Sequence changes in a minibinder against a bacterial pyridoxamine 5'-phosphate oxidase N-terminal domain-containing protein

Target sequence: MLHKMKAFLKEKDMCVLATCLGGKPHCSLMAYVTDDAGEVVYMTTLKDTQKYMNLKENPQVSLLIDNRERMDISRDRTCALTVSGSYFPPMDPQEKKSILSKISQKHSHLAQLVNDPRAEVLCIRIESFLLLEGALDAHFERVS

Starting binder sequence: SSQQEVDQRKEQLFQMIALLSEFMERYPDELSPEEKQEFKDEMAVLERLYANVTASPESAREVRQQLEAAAALMERAKERIRRKRAAS

Structure prediction before any mutation:
């Protein structure tokens, strides 16, 4: 099951990022890439966004990925993956550059954002997955 | 703040550019050459807007209008693909 959840995460490229500060939730649509193991999610944002300000004080996040854009499946056969995890910053400027390069390679049309001097990198350590397949099938896995 | 507004608008444009690009990559054989060109033209418009975002109300209206235009472009393409699949 864990391999299937990681494969679904790696196949997709957009998610909803949920952050929360002071009991106030915030959702944003994010392009992402993963590490090779499917254990870390990488994103980029700009310094003065609500999500970045939230994460600096509360690193807990939730990600939602689904396949509802698939026009070849019915809605009762859609899948939704919820990822629970924690934000951490890159260790140093060299790691930041490496991650931005990964994002740019998968998302070639995002070069302006990746090269923006106000760009920041979000690293998210995955802690658990919840996969819903259709209306009735739910699967939960911890990462470790 | 005015920098917060600029950063948020830039991120909205970036998210829409990513959605348009992903749509073309996901359905490469179902978009006509004309539709692919429309998607590329819209992405170029959004890229120019990204470079020129300001905190002004005029910039805010321009960004909102182009985000709506990009969303409409994708919705028309989705509807045409659905009709084609239903007919086959």
């Amino acid at each position: 099951m864990l391999h299937k959840m990681k494969a679904f995460l790696k196949e997709k490229d957009m998610c909803v990022l949920a952050t929360c500060l002071g009991g106030k939730p915030h959702c944003s649509l994010m392009a992402y890439v993963t590490d090779d193991a499917g254990e870390v999610v990488y994103m980029t944002t700009l310094k003065d966004t609500q999500k970045y300000m939230n994460l600096k004080e509360n690193p807990q996040v939730s990600l939602l990925i689904d396949n509802r854009e698939r026009m070849d499946i019915s809605r009762d056969r859609t899948c939704a993956l919820t990822v629970s995890g924690s934000y951490f910053p890159p260790m140093d400027p060299q790691e930041k550059k490496s991650i931005l390069s990964k994002i740019s390679q998968k998302h070639s049309h995002l070069a302006q954002l990746v090269n923006d001097p106000r760009a920041e990198v979000l690293c998210i350590r995955i802690e658990s997955f919840l996969l819903l397949e259709g209306a009735l099938d739910a699967h939960f896995e911890r990462v470790s | 703040s005015s920098q917060q507004e600029v950063d948020q608008r830039k991120e909205q444009l970036f998210q829409m550019i990513a959605l348009l690009s992903e749509f073309m990559e996901r359905y490469p054989d179902e978009l006509s050459p004309e539709e692919k060109q429309e998607f590329k033209d819209e992405m170029a418009v959004l890229e120019r807007l990204y470079a020129n975002v300001t905190a002004s109300p005029e910039s805010a209206r321009e960004v909102r209008q182009q985000l709506e235009a990009a969303a409409a472009l994708m919705e028309r393409a989705k509807e045409r693909i659905r009709r084609k699949r239903a007919a086959s």

All structures and outcomes below are predicted by computation, and none has been checked by experiment.

1. The first design makes the change E11Y in the binder's first helix. In the parent, here the starting sequence, E11 hydrogen-bonds to target T45 and the L46 backbone, touches T49 and forms a salt bridge with K51. Computed binding goes down sharply. No reliable bound arrangement emerges, probably because a bulky, neutral ring cannot replace a carboxylate among these polar partners. E11 is retained.

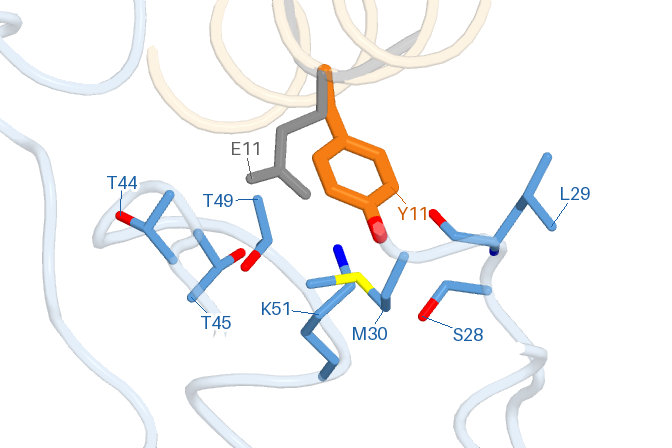
E11Y laid onto the parent's pose near target T45, T49 and K51, with the old side chain gray, the new one orange and target residues blue. Dashes in these pictures mark polar contacts in a single prediction; a bond that most other predictions lack is treated as absent in the text.

2. F14Y/A18Q alters the first helix where F14 rests against target L110 and L113, and A18 against target M14. The design is predicted to bind far worse and is set aside. Its placement on the target is uncertain. Both changes bring polar groups to a hydrophobic surface, where burying them is likely to be costly, but their effects cannot be separated.

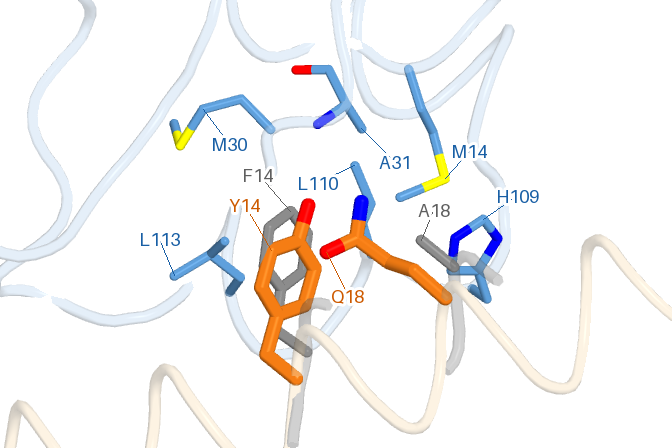
F14Y/A18Q with target M14, L110 and L113.

3. S21G/E22A shortens a serine touching target H109 and a glutamate lying against the like-charged target D13. This design outperforms the parent in silico and replaces it. G21 and A22 only graze those residues, while binder R26 gains a salt bridge with D13. Removing the acid plausibly relieves repulsion and frees D13 to pair with the arginine, although the glycine may also contribute.

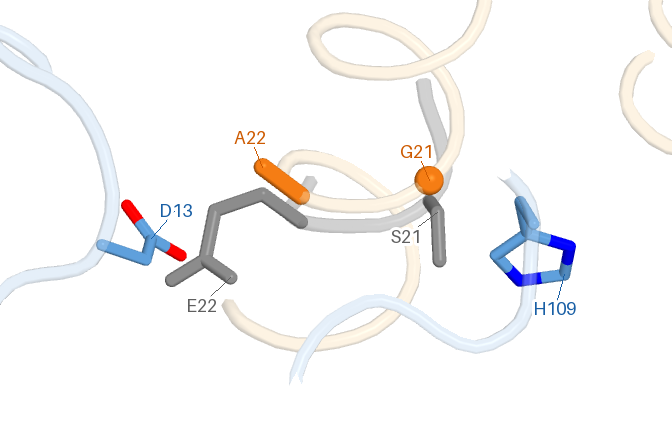
S21G/E22A with target D13 and H109.

4. A18V enlarges a binder alanine that now sits against both M14 and L110 of the target. The change is predicted to be severely damaging, so alanine stays. The model finds no convincing complex. Valine is hydrophobic like these neighbours, but it branches close to the backbone and may not fit where the helix approaches the target so closely.

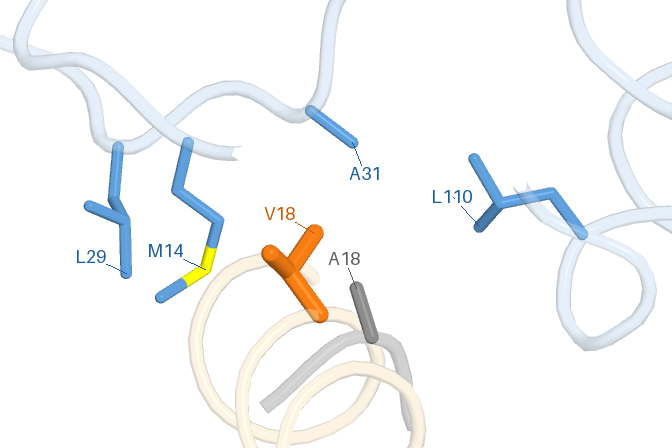
A18V with target M14, L29, A31 and L110.

5. E25Q/E47Q/A60V changes a residue in each helix. Binder E25 lies near the negative charge of target D13, E47 touches target Q112 and hydrogen-bonds to it through its own backbone, and A60 has no lasting target contact. Computed binding goes up, and this design becomes the parent. Q25 brushes target K106 and S108, Q47 hydrogen-bonds to the target H109 backbone, and V60 remains out of contact. Binder F14 also reaches target V114, while binder Y50 leaves Q112. Less repulsion near D13 and the new hydrogen bond are both plausible causes, though no change is tested alone.

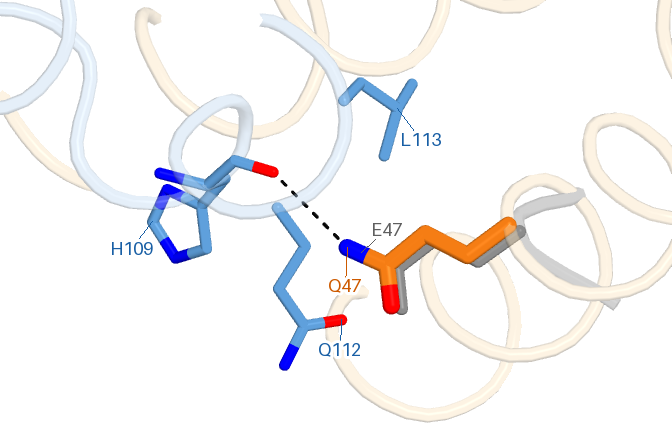
E47Q with target H109, Q112 and L113.

6. In Q3H/Q47L, the binder exchanges a glutamine touching target R118 and the glutamine bonded to the target H109 backbone. The design underperforms badly in silico and is dropped. H3 makes no persistent contact, and L47 leans on target Q112 with a side chain unable to hydrogen-bond. Binder Q4, D7 and F14 lose packing with target D48, R118 and V114, respectively, suggesting that the pair of changes loosens the seating of the first helix.

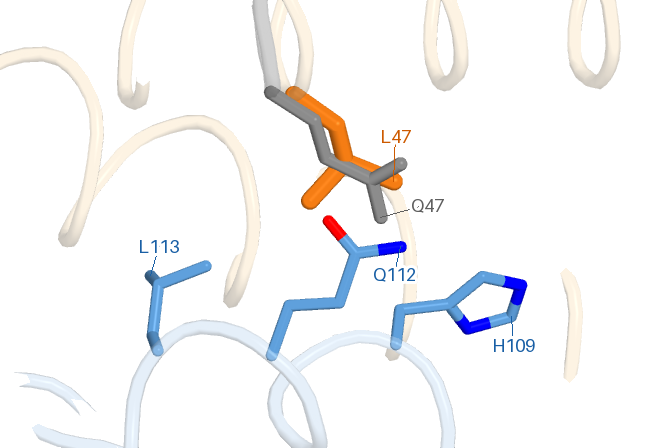
Q47L with target H109, Q112 and L113.

7. A18L/Y50H replaces the alanine facing target M14 and L110, and a second-helix tyrosine that touches target L113 and hydrogen-bonds to D116. It is predicted to bind worse, and the parent stands. The binder shifts: L18 reaches target L29 and M30 as well as M14 and L110, while H50 touches target L46 and hydrogen-bonds to R118. Binder Q3 and Q4 lose their contacts. Leucine, which branches farther out than valine, may be accommodated only by moving the helix, although the loss of the tyrosine could also explain the result.

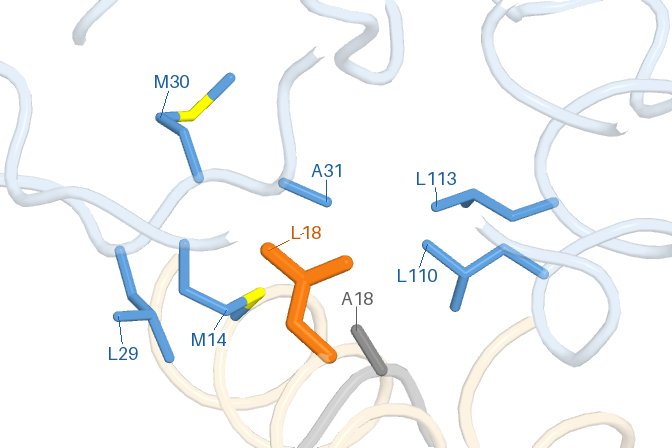
A18L with target M14, L29, M30 and L110.

8. Q4K/Q15Y concerns binder Q4, which lies against target D48 and M53, and Q15, which touches target L29 and hydrogen-bonds to its backbone. A large fall in computed binding follows, and neither change is kept. K4 has the same neighbours but forms no salt bridge with D48. Y15 contacts L29 and M30 without the hydrogen bond, and binder F14 loses target V114. An amide may suit the exposed backbone of this target strand better than a ring does, but the lysine's share is unknown.

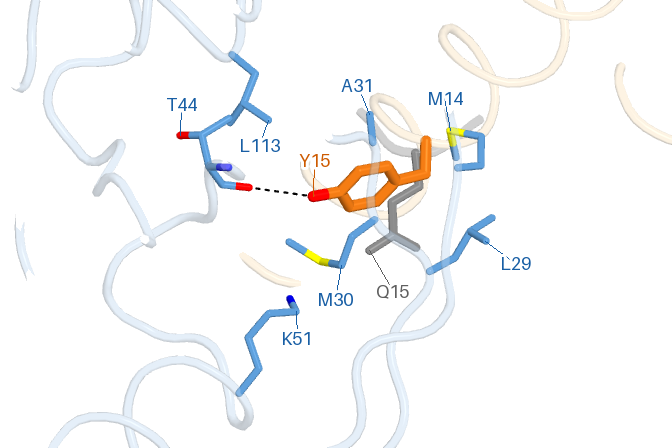
Q15Y with target L29, M30 and A31.

9. R9Y/A18F puts aromatic rings in place of binder R9, which has no regular target partner, and A18, beside target M14 and L110. The pair is predicted to be highly damaging and is discarded. No dependable binding geometry is found. Crowding at position 18 is the likelier cause, given the earlier changes there, but this design alone cannot exclude an effect of R9Y.

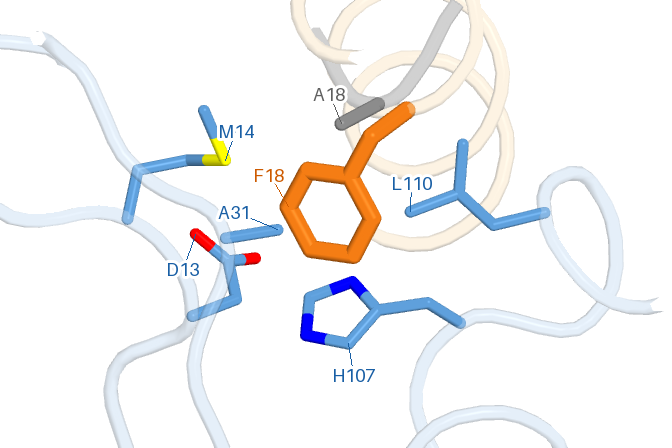
A18F laid onto the parent's pose near target M14, A31 and L110.

10. The next design is Q25R/M43R/R85V. Binder Q25 skims target K106 and S108, M43 rests on target H109, and R85 contacts target M71 and D72, with a hydrogen bond to the M71 backbone. In silico it underperforms by a wide margin, leaving the parent in place. R25 forms a salt bridge with target D13 and R43 still touches H109, but V85 hardly reaches M71, and binder F14 loses target V114. The new ion pair apparently cannot offset a weaker hold on the M71 loop or the charge placed beside H109.

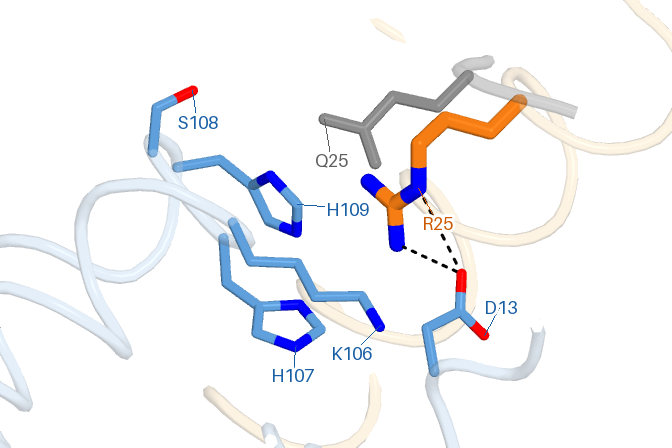
Q25R with target D13, K106 and S108.

11. A18V/Q25R/R26Q changes the alanine against target M14 and L110, the glutamine near target K106 and S108, and binder R26, which pairs with target D13, touches E69 and lies near the like-charged K12. Computed binding drops steeply, and the design is not adopted. The binder has no well-defined position. A18V does this on its own, so little can be learned about moving the positive charge from position 26 to 25.

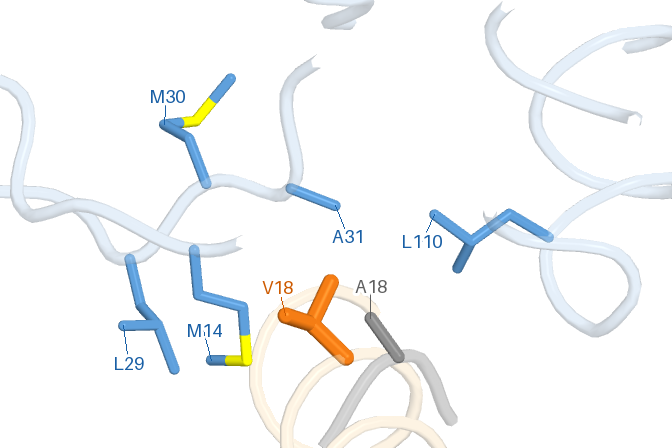
A18V with target M14, L29, M30 and L110.

12. I17A/L19F/A22N alters binder I17, against target H109 and L110; L19, against target M14 and L29; and A22, in light contact with target D13. Predicted binding is much worse, and the parent is retained. A17 loses L110 and scarcely meets H109, F19 keeps the leucine's partners, and N22 touches D13 and hydrogen-bonds to target H107. Binder F14 again loses target V114. Lost hydrophobic packing at position 17 may outweigh the new hydrogen bond, though either larger side chain could also be responsible.

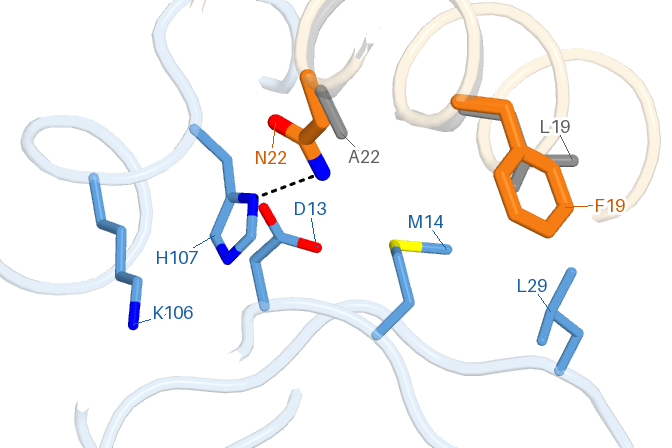
L19F/A22N with target D13, M14, L29 and H107.

13. A22K, made alone, places a positive charge where the binder's alanine just reaches target D13. The change is predicted to be strongly damaging and is not carried forward. K22 does form a salt bridge with D13, and binder R26 gains one with target E69. However, binder F14 loses target V114, L19 loses target M14, and Q47 loses its bond to the target H109 backbone. Taken with the glutamate and asparagine results, this suggests that small size matters more here than complementary charge.

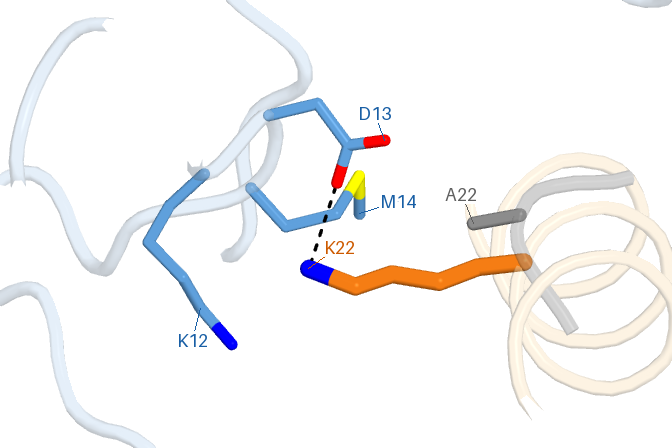
A22K with target K12, D13 and M14.

14. A18F is now made by itself, at the alanine facing target M14 and L110. The design falls far below the parent in computed binding, and A18 remains. Once more there is no trustworthy complex. The phenylalanine is therefore enough to account for the result of design 9, most likely because its ring has no room between the helix and the target.

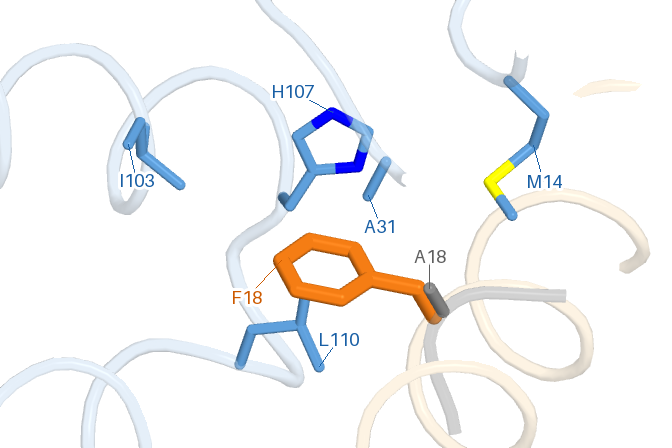
A18F laid onto the parent's pose near target M14, H107 and L110.

15. E11M/F14R replaces the glutamate that engages target T45, T49 and K51, and the phenylalanine lying on target L110, L113 and V114. This design is predicted to bind far worse and is abandoned. The model cannot settle the binder on the target. Methionine removes the charge from a polar site and arginine brings one to a hydrophobic site, so either mismatch might suffice.

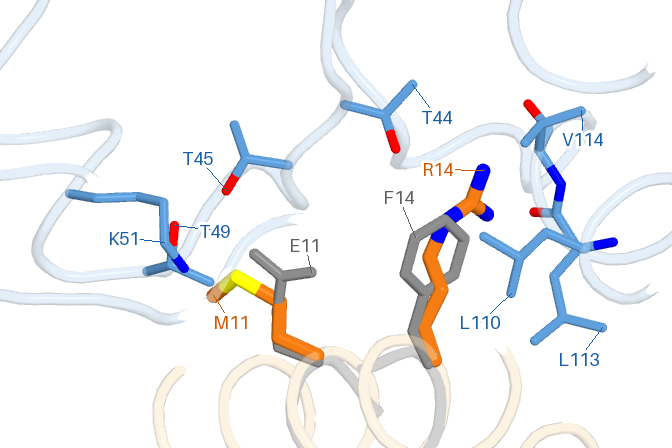
E11M/F14R laid onto the parent's pose near target T45, K51, L110, L113 and V114.

16. Q8E turns an amide into an acid at a first-helix position with no consistent target contact. The change is predicted to be strongly advantageous and is kept. E8 lies against target T49 and hydrogen-bonds to the backbone of Q50. Elsewhere, binder A22 settles against target D13 and R26 leaves target E69. The carboxylate probably accepts a hydrogen bond from a backbone NH at the start of the target's helix, a favorable setting for negative charge, extending the polar contacts next to binder E11.

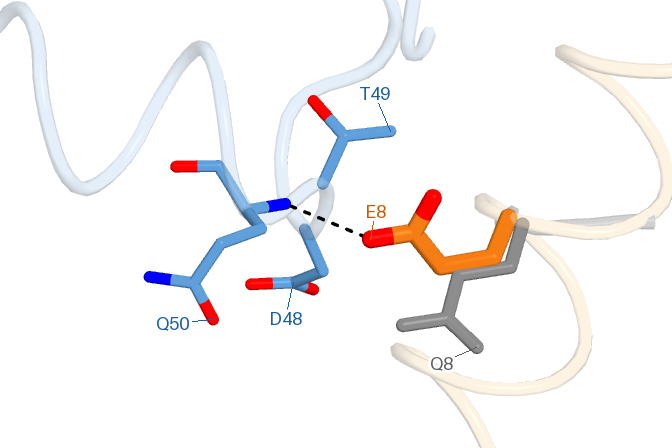
Q8E with target D48, T49 and Q50.

The best design overall is design 16, which carries Q8E/S21G/E22A/E25Q/E47Q/A60V. It has a confidently modelled interface and is predicted to bind far better than the starting sequence.

Final binder sequence: SSQQEVDERKEQLFQMIALLGAFMQRYPDELSPEEKQEFKDEMAVLQRLYANVTASPESVREVRQQLEAAAALMERAKERIRRKRAAS

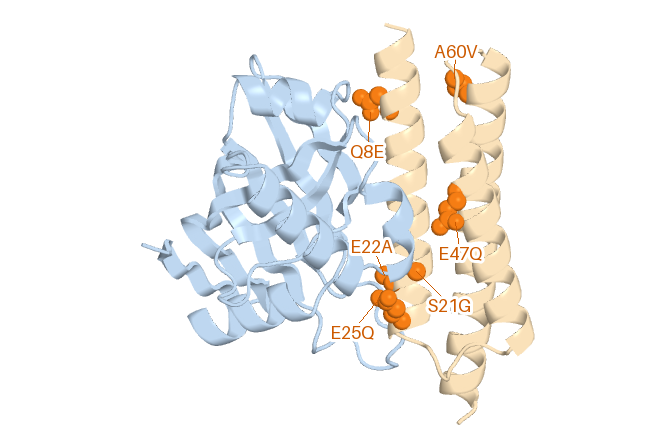
The final complex, with the target pale blue, the binder pale orange and side chains that differ from the start shown as orange spheres.

Against this target, the predictions favor a first helix with an acidic stretch followed by a closely fitted hydrophobic one. Binder E8 and E11 engage the target from T45 to K51, supported by binder D7 and K10, which pair with target R118 and D116. Binder F14, I17, A18 and L19 cover target M14, L29, L110, L113 and V114, and Q15 bonds to the neighbouring strand's backbone. Near target D13, the favored pattern is a small residue at 22, a neutral one at 25 and arginine at 26. Binder Q47 and Y50 supply hydrogen bonds to target H109 and D116, while Y27 and the third helix surround target M71. The evidence is firmest for positions 8, 11, 18 and 22, where changes are made singly.

The predictions disfavor removing the acid at 11, adding polarity at 14, and every tested enlargement of A18. They also argue against a long side chain at 22, even one that makes a salt bridge. New contacts tend not to raise computed binding when existing packing, such as that of binder F14 against target V114, is lost along the way.